A binder for this site on a bacterial integrase catalytic domain-containing protein had to reconcile two kinds of chemistry. Aliphatic side chains and tyrosines on the target's strands offered surface to bury, but charged residues and backbone groups lay among them, and these generally need new partners when water is displaced.

The target sequence, possibly one domain of the protein, was: MERKFIQIAPNLIRVPDTAELTYGRNNKVRLHVVLDLYGRYVLSYHISPTETAEAAIEAFKRASKQAGTFAPLIHTDRGAAYTSKDFNNYLTSNNSKHSLSLRPALRLITQ

The starting minibinder, 79 residues long, was: SRVYNFGGKEYPAEEFIELLGGREALESLIEVVEEYIEELEEEIEELEEEDDEENEIEILILRRKIALTKMVLEQLKAA

Computed backbone of the complex, before any changes:
Amino acid sequence: MERKFIQIAPNLIRVPDTAELTYGRNNKVRLHVVLDLYGRYVLSYHISPTETAEAAIEAFKRASKQAGTFAPLIHTDRGAAYTSKDFNNYLTSNNSKHSLSLRPALRLITQ
Amino acid sequence: SRVYNFGGKEYPAEEFIELLGGREALESLIEVVEEYIEELEEEIEELEEEDDEENEIEILILRRKIALTKMVLEQLKAA
């Protein structure tokens, strides 16, 4: 997916990210974000106690609600949430295609 | 007037703070988010030093993550 991303307009390619944040004594939350790759829009974020496929799907639902439309291409790493059946069924139900990162999933998944 | 999303639901600031574990926990989370932004900035620097054109997309993604995470940080600080 090399240079094609740079020339794409808003609302064509979305990129999720989930960061696990450990704070206080033993508290953990996950910061879920969804980005528009073109860079003109801040789509969505939410904080969740979980990093399940359901949480990843929720992040995309919020992004589509904010933008008023689905995106035809979703670019992710190979993290467990994004390779799950539930996540990919959600993308298919929205006629979205899944593009995977060239970088190893280990580098994009925080622990 | 501000609402905070937690687990897919929206809450007023006071309830959101309790869900995080209280005011001290929120302050700790703010510091952790600041550190996370610094880590993302460092990752960009590493990729730029590699001088590999395949890194251009990843750097763009990281810059967008930083911008959005800074917005999250401002929302947390406002609570």

All structures were computed, and every judgment of binding came from a prediction about the interface, not from a measurement.

Initially, the binder's first strand lay against target H46, I47 and P49, its second helix crossed target L21 and Y23, and its third helix ran over target L31, L35 and V42. A script made each candidate by mutating the parent sequence, meaning the best design up to that point.

## Candidate 1

F6→L/L20→Q/E46→Q appeared to impair predicted binding severely. In the parent sequence, binder F6 rested on target I47 and P49, the backbone of L20 hydrogen-bonded to target Y23, and E46 had no lasting partner. The candidate could not be placed reliably on the target, so contacts could not identify the damaging mutation. None was kept.

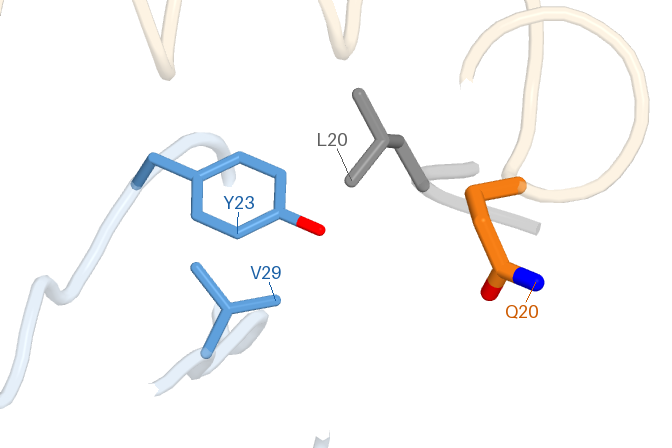
L20→Q is overlaid on the parent's pose near target Y23 and V29, with the old side chain gray, the new one orange and target residues blue. Throughout, dashed lines are the polar contacts of just the one model drawn; a bond that most other predictions lack is treated as absent in the text.

## Candidate 2

In this model, N55→D/T69→V appeared to leave the binder no better or worse at binding. On the third helix, position 55 lost its hydrogen bond to target R103, while position 69 only grazed target L31 in either form. That hydrogen bond was probably worth little, and the parent sequence stood.

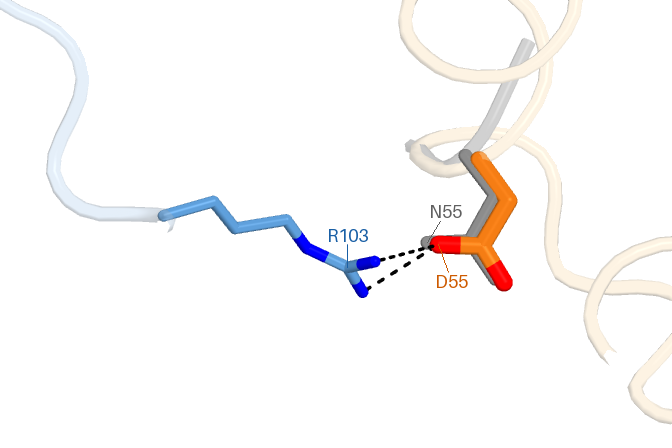
N55→D is shown beside target R103.

## Candidate 3

I57→L/Q75→H left the design a stronger predicted binder, and both mutations were carried forward. Early in the third helix, position 57 exchanged contact with target E2 for the nonpolar L108. Near the far end, where glutamine had only brushed target Y45, histidine both lay against it and hydrogen-bonded to it. Binder N5 also gained a backbone hydrogen bond to target I47. Either mutation could have supplied the benefit.

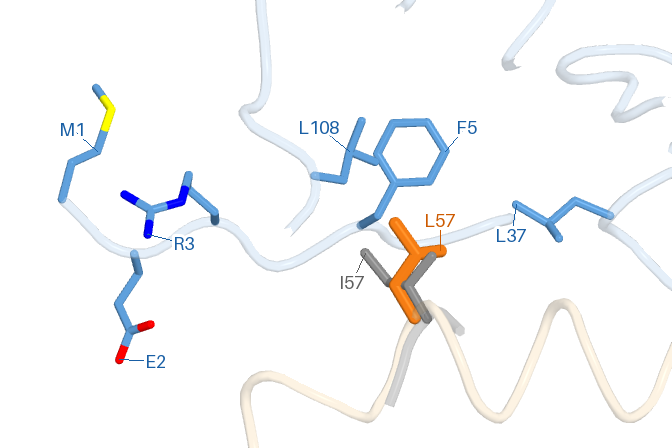
I57→L is shown among target residues including E2, L37 and L108.

## Candidate 4

Variant E10→F/H75→F, assessed against the target, showed a loss in predicted affinity and was discarded. On the second strand, E10's salt bridge with target R62 became simple packing, while F75 stayed against target Y45 without the hydrogen bond. Binder N5 and F16 lost interactions with target I47. Aromatic surface apparently could not replace the polar pairings, although the two costs were not separated.

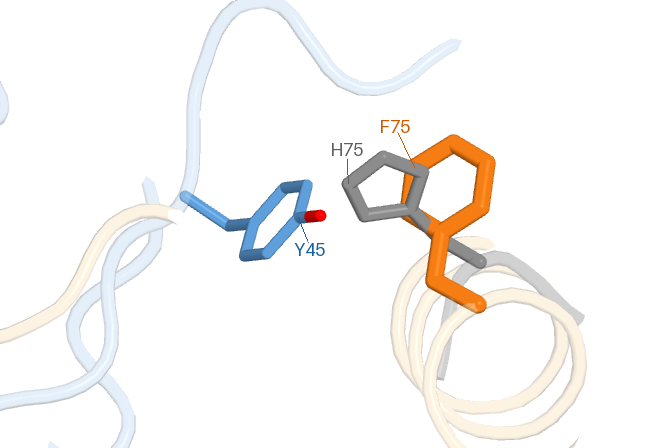
Binder H75→F is shown beside target Y45.

## Candidate 5

S28→T appeared to impair modelled binding and was not adopted. The serine, on the second helix, had hydrogen-bonded to the backbone of target G24; threonine leaned on target Y23 instead. Packing of binder L20 against target Y23, and of L68 against target L35, also disappeared. The extra methyl group may have fitted poorly among the neighbours it had in this parent sequence.

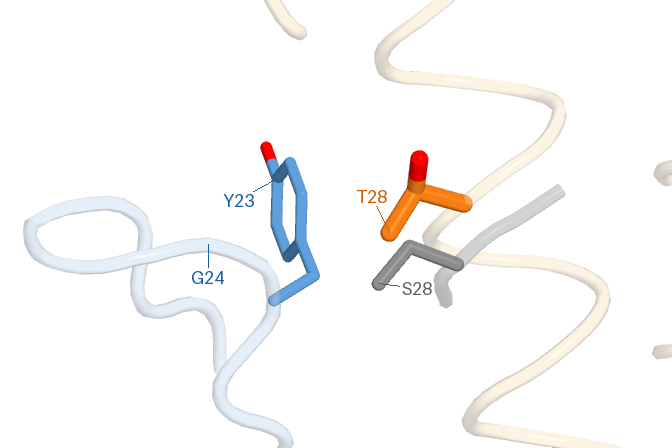
S28→T is shown with target Y23 and G24.

## Candidate 6

In this model, E58→I appeared to leave the binder worse at binding. The third-helix glutamate had scarcely reached target R103, whereas isoleucine found a nonpolar partner in target L106. However, the hydrogen bonds from binder N5 to target I47 and from Y36 to target D17 were lost, perhaps outweighing the local gain. Glutamate stayed.

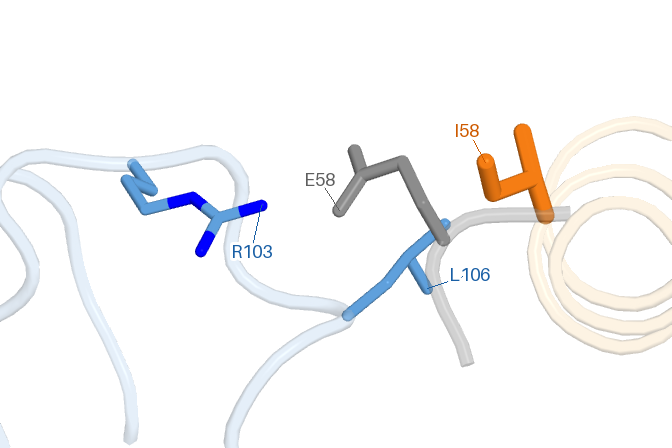
Binder E58→I is shown with target R103 and L106.

## Candidate 7

L20→I/S28→L/L29→F left the design a weaker predicted binder and was dropped. Position 20 kept its interactions with target Y23, and L28 traded the hydrogen bond to target G24 for contact with Y23. F29 extended beyond target L21 and Y23 to V29 and I47, while binder N5 lost its backbone bond to I47. The ring may have disturbed that strand pairing, but its effect was not isolated here.

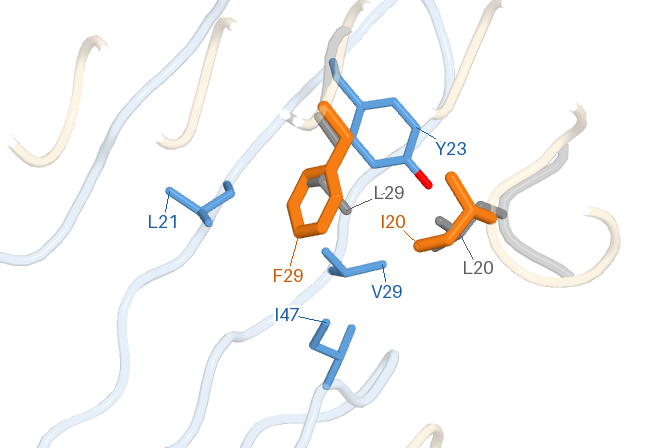
L29→F and L20→I are shown with target L21, Y23, V29 and I47.

## Candidate 8

Variant L68→A registered a gain in computed affinity and became the parent sequence. Leucine, midway along the third helix, had pressed against target V33 and L35; alanine met L35 and V42. Since removing hydrophobic bulk helped, a plausible inference was that space was tight and a lone methyl group let the helix settle more comfortably on the strands.

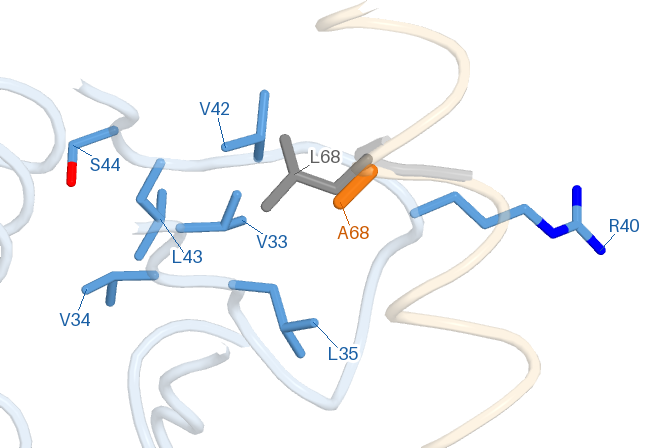
L68→A is shown among target residues including V33, L35 and V42.

## Candidate 9

S28→T/L29→I/V32→A appeared to improve predicted binding, and all three second-helix mutations were retained. T28 exchanged the bond to target G24 for packing on Y23, I29 shifted from target L21 to V29 while keeping Y23, and A32 touched only target L21. Binder V33 now reached target L21 and binder L76 reached target Y45, although L20 stopped packing against Y23.

S28→T had been unfavorable alone, so its companions either offset its cost or changed its surroundings. The smaller residue at 32 may have made room for the helix to repack.

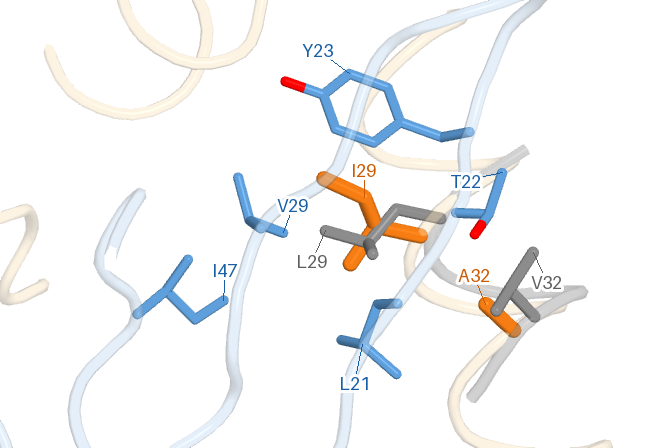
L29→I and V32→A are shown with target L21, T22, Y23, V29 and I47.

## Candidate 10

In this model, V72→T/H75→F appeared to leave the binder far worse at binding, and it was rejected. T72 kept valine's contacts with target L31 and Y45, but brought a hydroxyl into largely nonpolar surroundings. F75 could not hydrogen-bond to Y45, and binder L76 lost contact with that ring. Burying an unpaired hydroxyl may have compounded the loss of the histidine's bond.

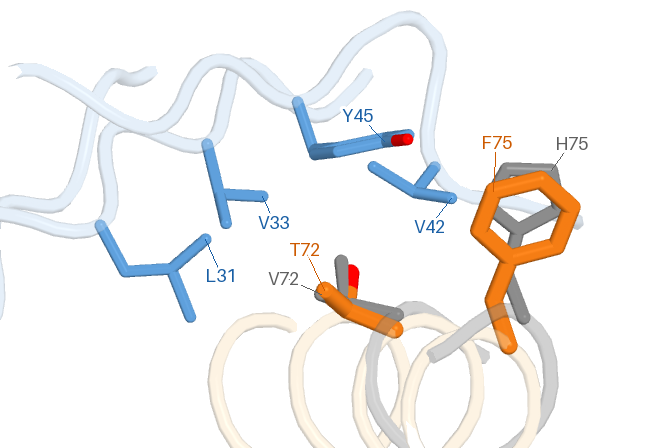
V72→T and H75→F are shown with target L31, V33, V42 and Y45.

## Candidate 11

I29→F left the design a weaker binder by prediction, so isoleucine remained. Phenylalanine added target L21 and I47 to the existing Y23 and V29 contacts. Some other interactions appeared, including a hydrogen bond from binder T28 to target G24, but T28 came off Y23, and binder A32 and V33 both came off L21. The large ring seemed to win its contacts at its neighbours' expense.

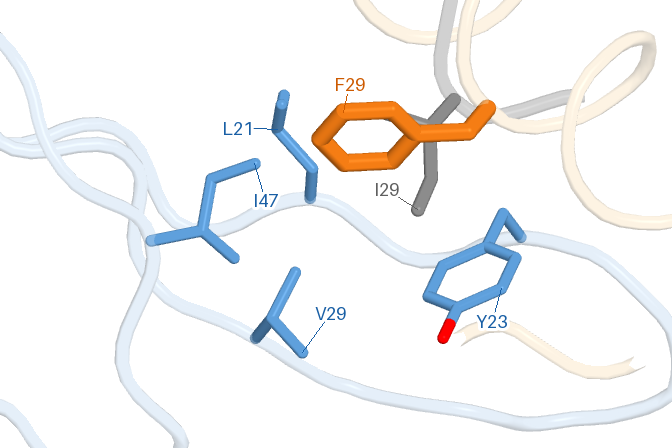
I29→F is shown with target L21, Y23, V29 and I47.

## Candidate 12

Variant F6→L/E56→F/R64→D showed a large loss in predicted affinity and was set aside. L6 kept target I47 but lost P49, and position 56 had no stable partner before or after. D64 replaced a like-charge approach to target R40 with a salt bridge, yet forfeited arginine's hydrogen bonds to the backbone of target L37 and G39. Binder L20, L60 and A67 also lost interactions. Better charge matching was evidently insufficient to rescue the combination.

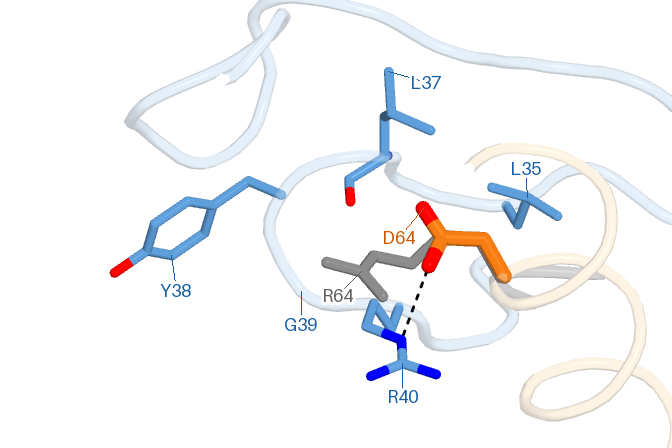
R64→D is shown with target L35, L37, Y38, G39 and R40.

## Candidate 13

K65→E/A68→M appeared to impair computed binding greatly, and neither mutation survived. Binder K65 had formed a salt bridge with target D17; glutamate put negative charge beside it instead. M68 kept target L35 and exchanged V42 for V33, Y41 and L43, while binder R64 lost its bond to target G39. Repulsion and renewed crowding were both plausible causes.

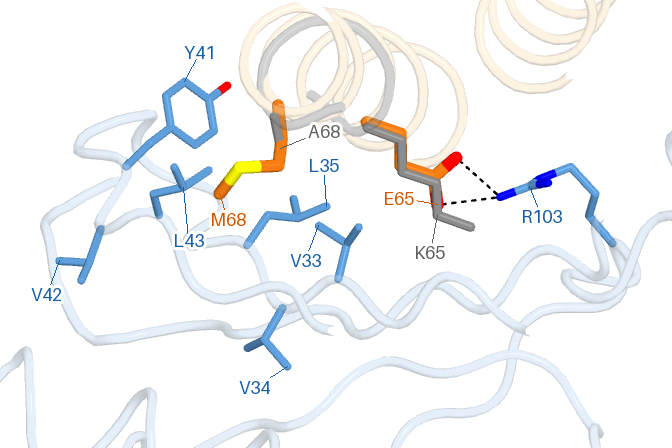
A68→M and K65→E are shown with target residues including V33, L35, Y41 and L43.

## Candidate 14

In this model, E39→Q/E43→Y appeared to leave binding much as it was. These second-helix glutamates had only skimmed target Q111 and T110, respectively. Q39 grazed target I109 and Y43 hydrogen-bonded to target R103, while binder R64 lost its bond to target G39. The changes may have been minor or may have cancelled, and the parent sequence was kept.

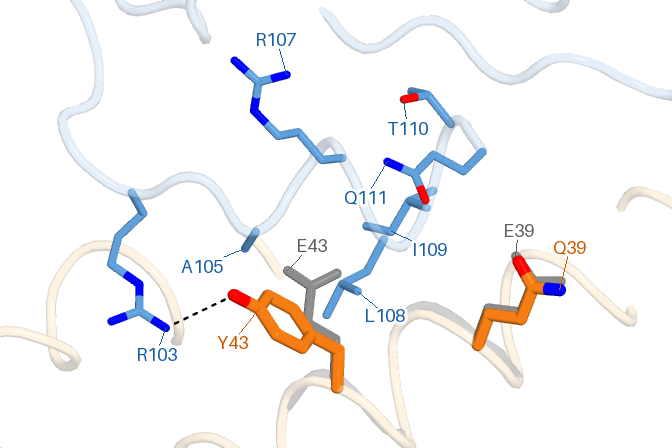
E43→Y and E39→Q are shown with target residues including R103, I109, T110 and Q111.

## Candidate 15

T28→S/A32→H/L57→W left the design an about equally good predicted binder and was not carried forward. S28 loosened its contact with target Y23, and H32 moved from target L21 to T22, hydrogen-bonding to its backbone. L57 by now had no steady partner, whereas tryptophan lay against target I6 and L37 and hydrogen-bonded to the target's H75. Binder L60 lost L37, so the new interactions may merely have replaced old ones.

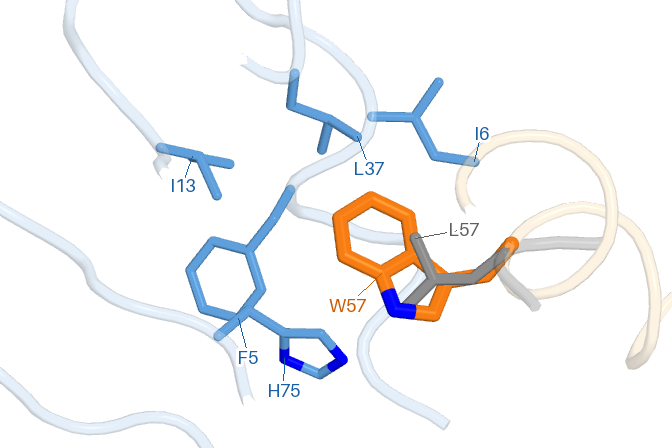
L57→W is shown with target F5, I6, I13, L37 and H75.

## Candidate 16

Variant A25→G/V72→P suffered a large loss in modelled affinity and was discarded. Glycine removed the methyl group that had rested on target Y23, and P72 kept target Y45 but lost L31. Despite some new packing elsewhere, hydrogen bonds from binder L20 to target Y23 and from R64 to target G39 vanished. Flexible glycine and proline, which lacks a backbone NH, both tend to destabilize helices, which probably contributed.

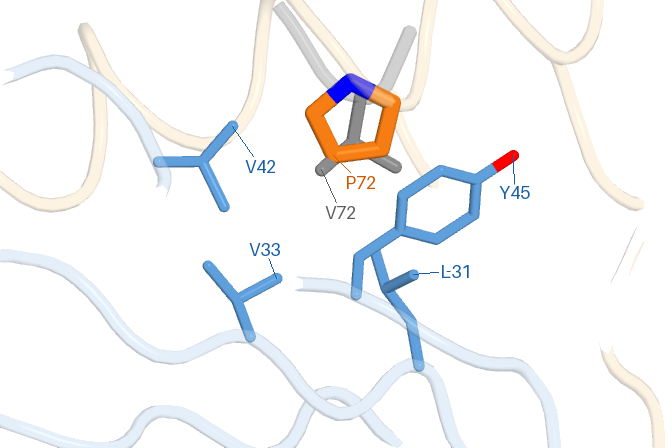
V72→P is shown with target L31, V33, V42 and Y45.

## Candidate 17

E58→Y/I61→M/A68→V appeared to weaken predicted binding sharply, leaving the parent sequence in place. Position 58 gave up target R103 for a glancing contact with L106, M61 settled on target L37, and V68 added target Y41 to L35 and V42. Binder L60, A67 and L76 all lost packing, suggesting that the third helix sat less well. Crowding at 68 fitted the earlier results but was not isolated.

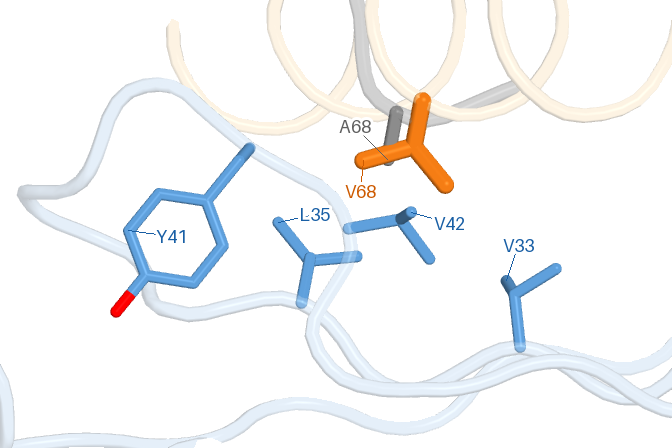
A68→V is shown with target V33, L35, Y41 and V42.

## Candidate 18

In this model, E43→Y alone appeared to leave the binder neither better nor worse, and it was not retained. A marginal contact with target T110 became packing against target L106. Tyrosine had now found two different partners without a net benefit, suggesting that this position contributed little.

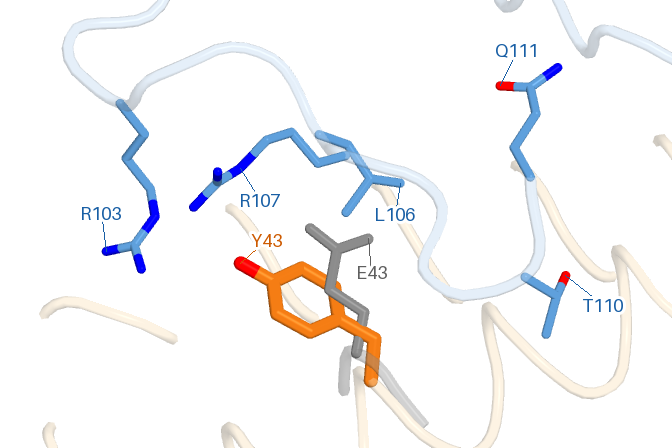
E43→Y is shown with target R103, L106, R107, T110 and Q111.

## Candidate 19

Y36→F left the design a weaker predicted binder, so tyrosine stayed. The ring, on the second helix, still lay against target D17 and A19 and also reached R107, but the hydrogen bond to D17 was gone, as was binder L60's contact with target L37. Because only a hydroxyl had been removed, the lost bond was the simplest explanation.

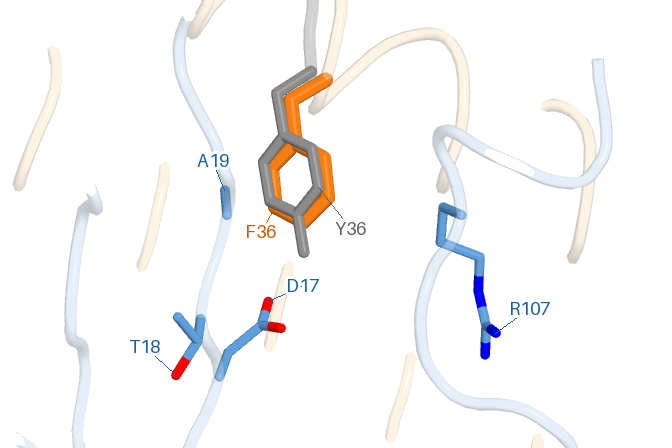
Y36→F is shown with target D17, T18, A19 and R107.

## Recognition at this site

The best design was candidate 9, which carried S28→T/L29→I/V32→A/I57→L/L68→A/Q75→H relative to the start. It was predicted to bind far better than the starting design, through a confidently modelled interface.

Its sequence was: SRVYNFGGKEYPAEEFIELLGGREALETIIEAVEEYIEELEEEIEELEEEDDEENELEILILRRKIAATKMVLEHLKAA

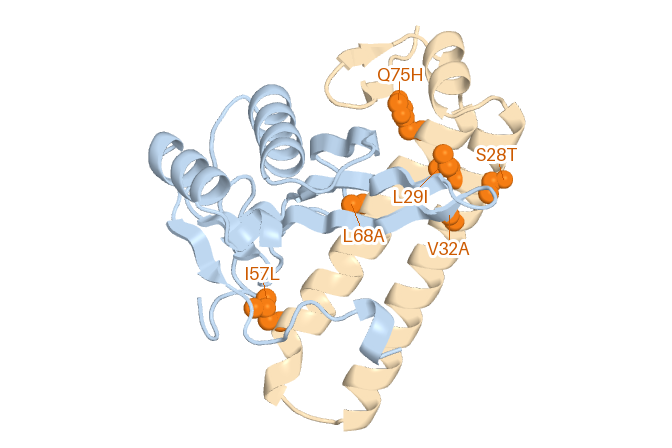
The final complex is shown with the target pale blue, the binder pale orange and side chains that differ from the start as orange spheres.

The predictions favored compact side chains where the binder's helices crossed the target's nonpolar strands. The clearest cases were alanine at 68, against target L35 and V42, and isoleucine rather than phenylalanine at 29, against target Y23 and V29. T28 and A32 were supported only together with I29. Evidence from combined mutations also pointed to keeping nonpolar V72 against target L31 and Y45, and aromatic F6 against target I47 and P49, beside the backbone pairing with I47.

Around this packing, the predictions favored polar groups with specific partners, most directly the hydroxyl of binder Y36 with target D17. Less directly, they supported a positive K65 for that same aspartate, a hydrogen-bonding H75 for target Y45, an acidic E10 for target R62, and R64 for the backbone of target L37 and G39. They argued against extra bulk at binder positions 29 and 68, isoleucine at 58 and, from combinations only, acids at 64 and 65 or helix-breaking residues at 25 and 72. New contacts tended to bring no predicted benefit when they displaced existing ones.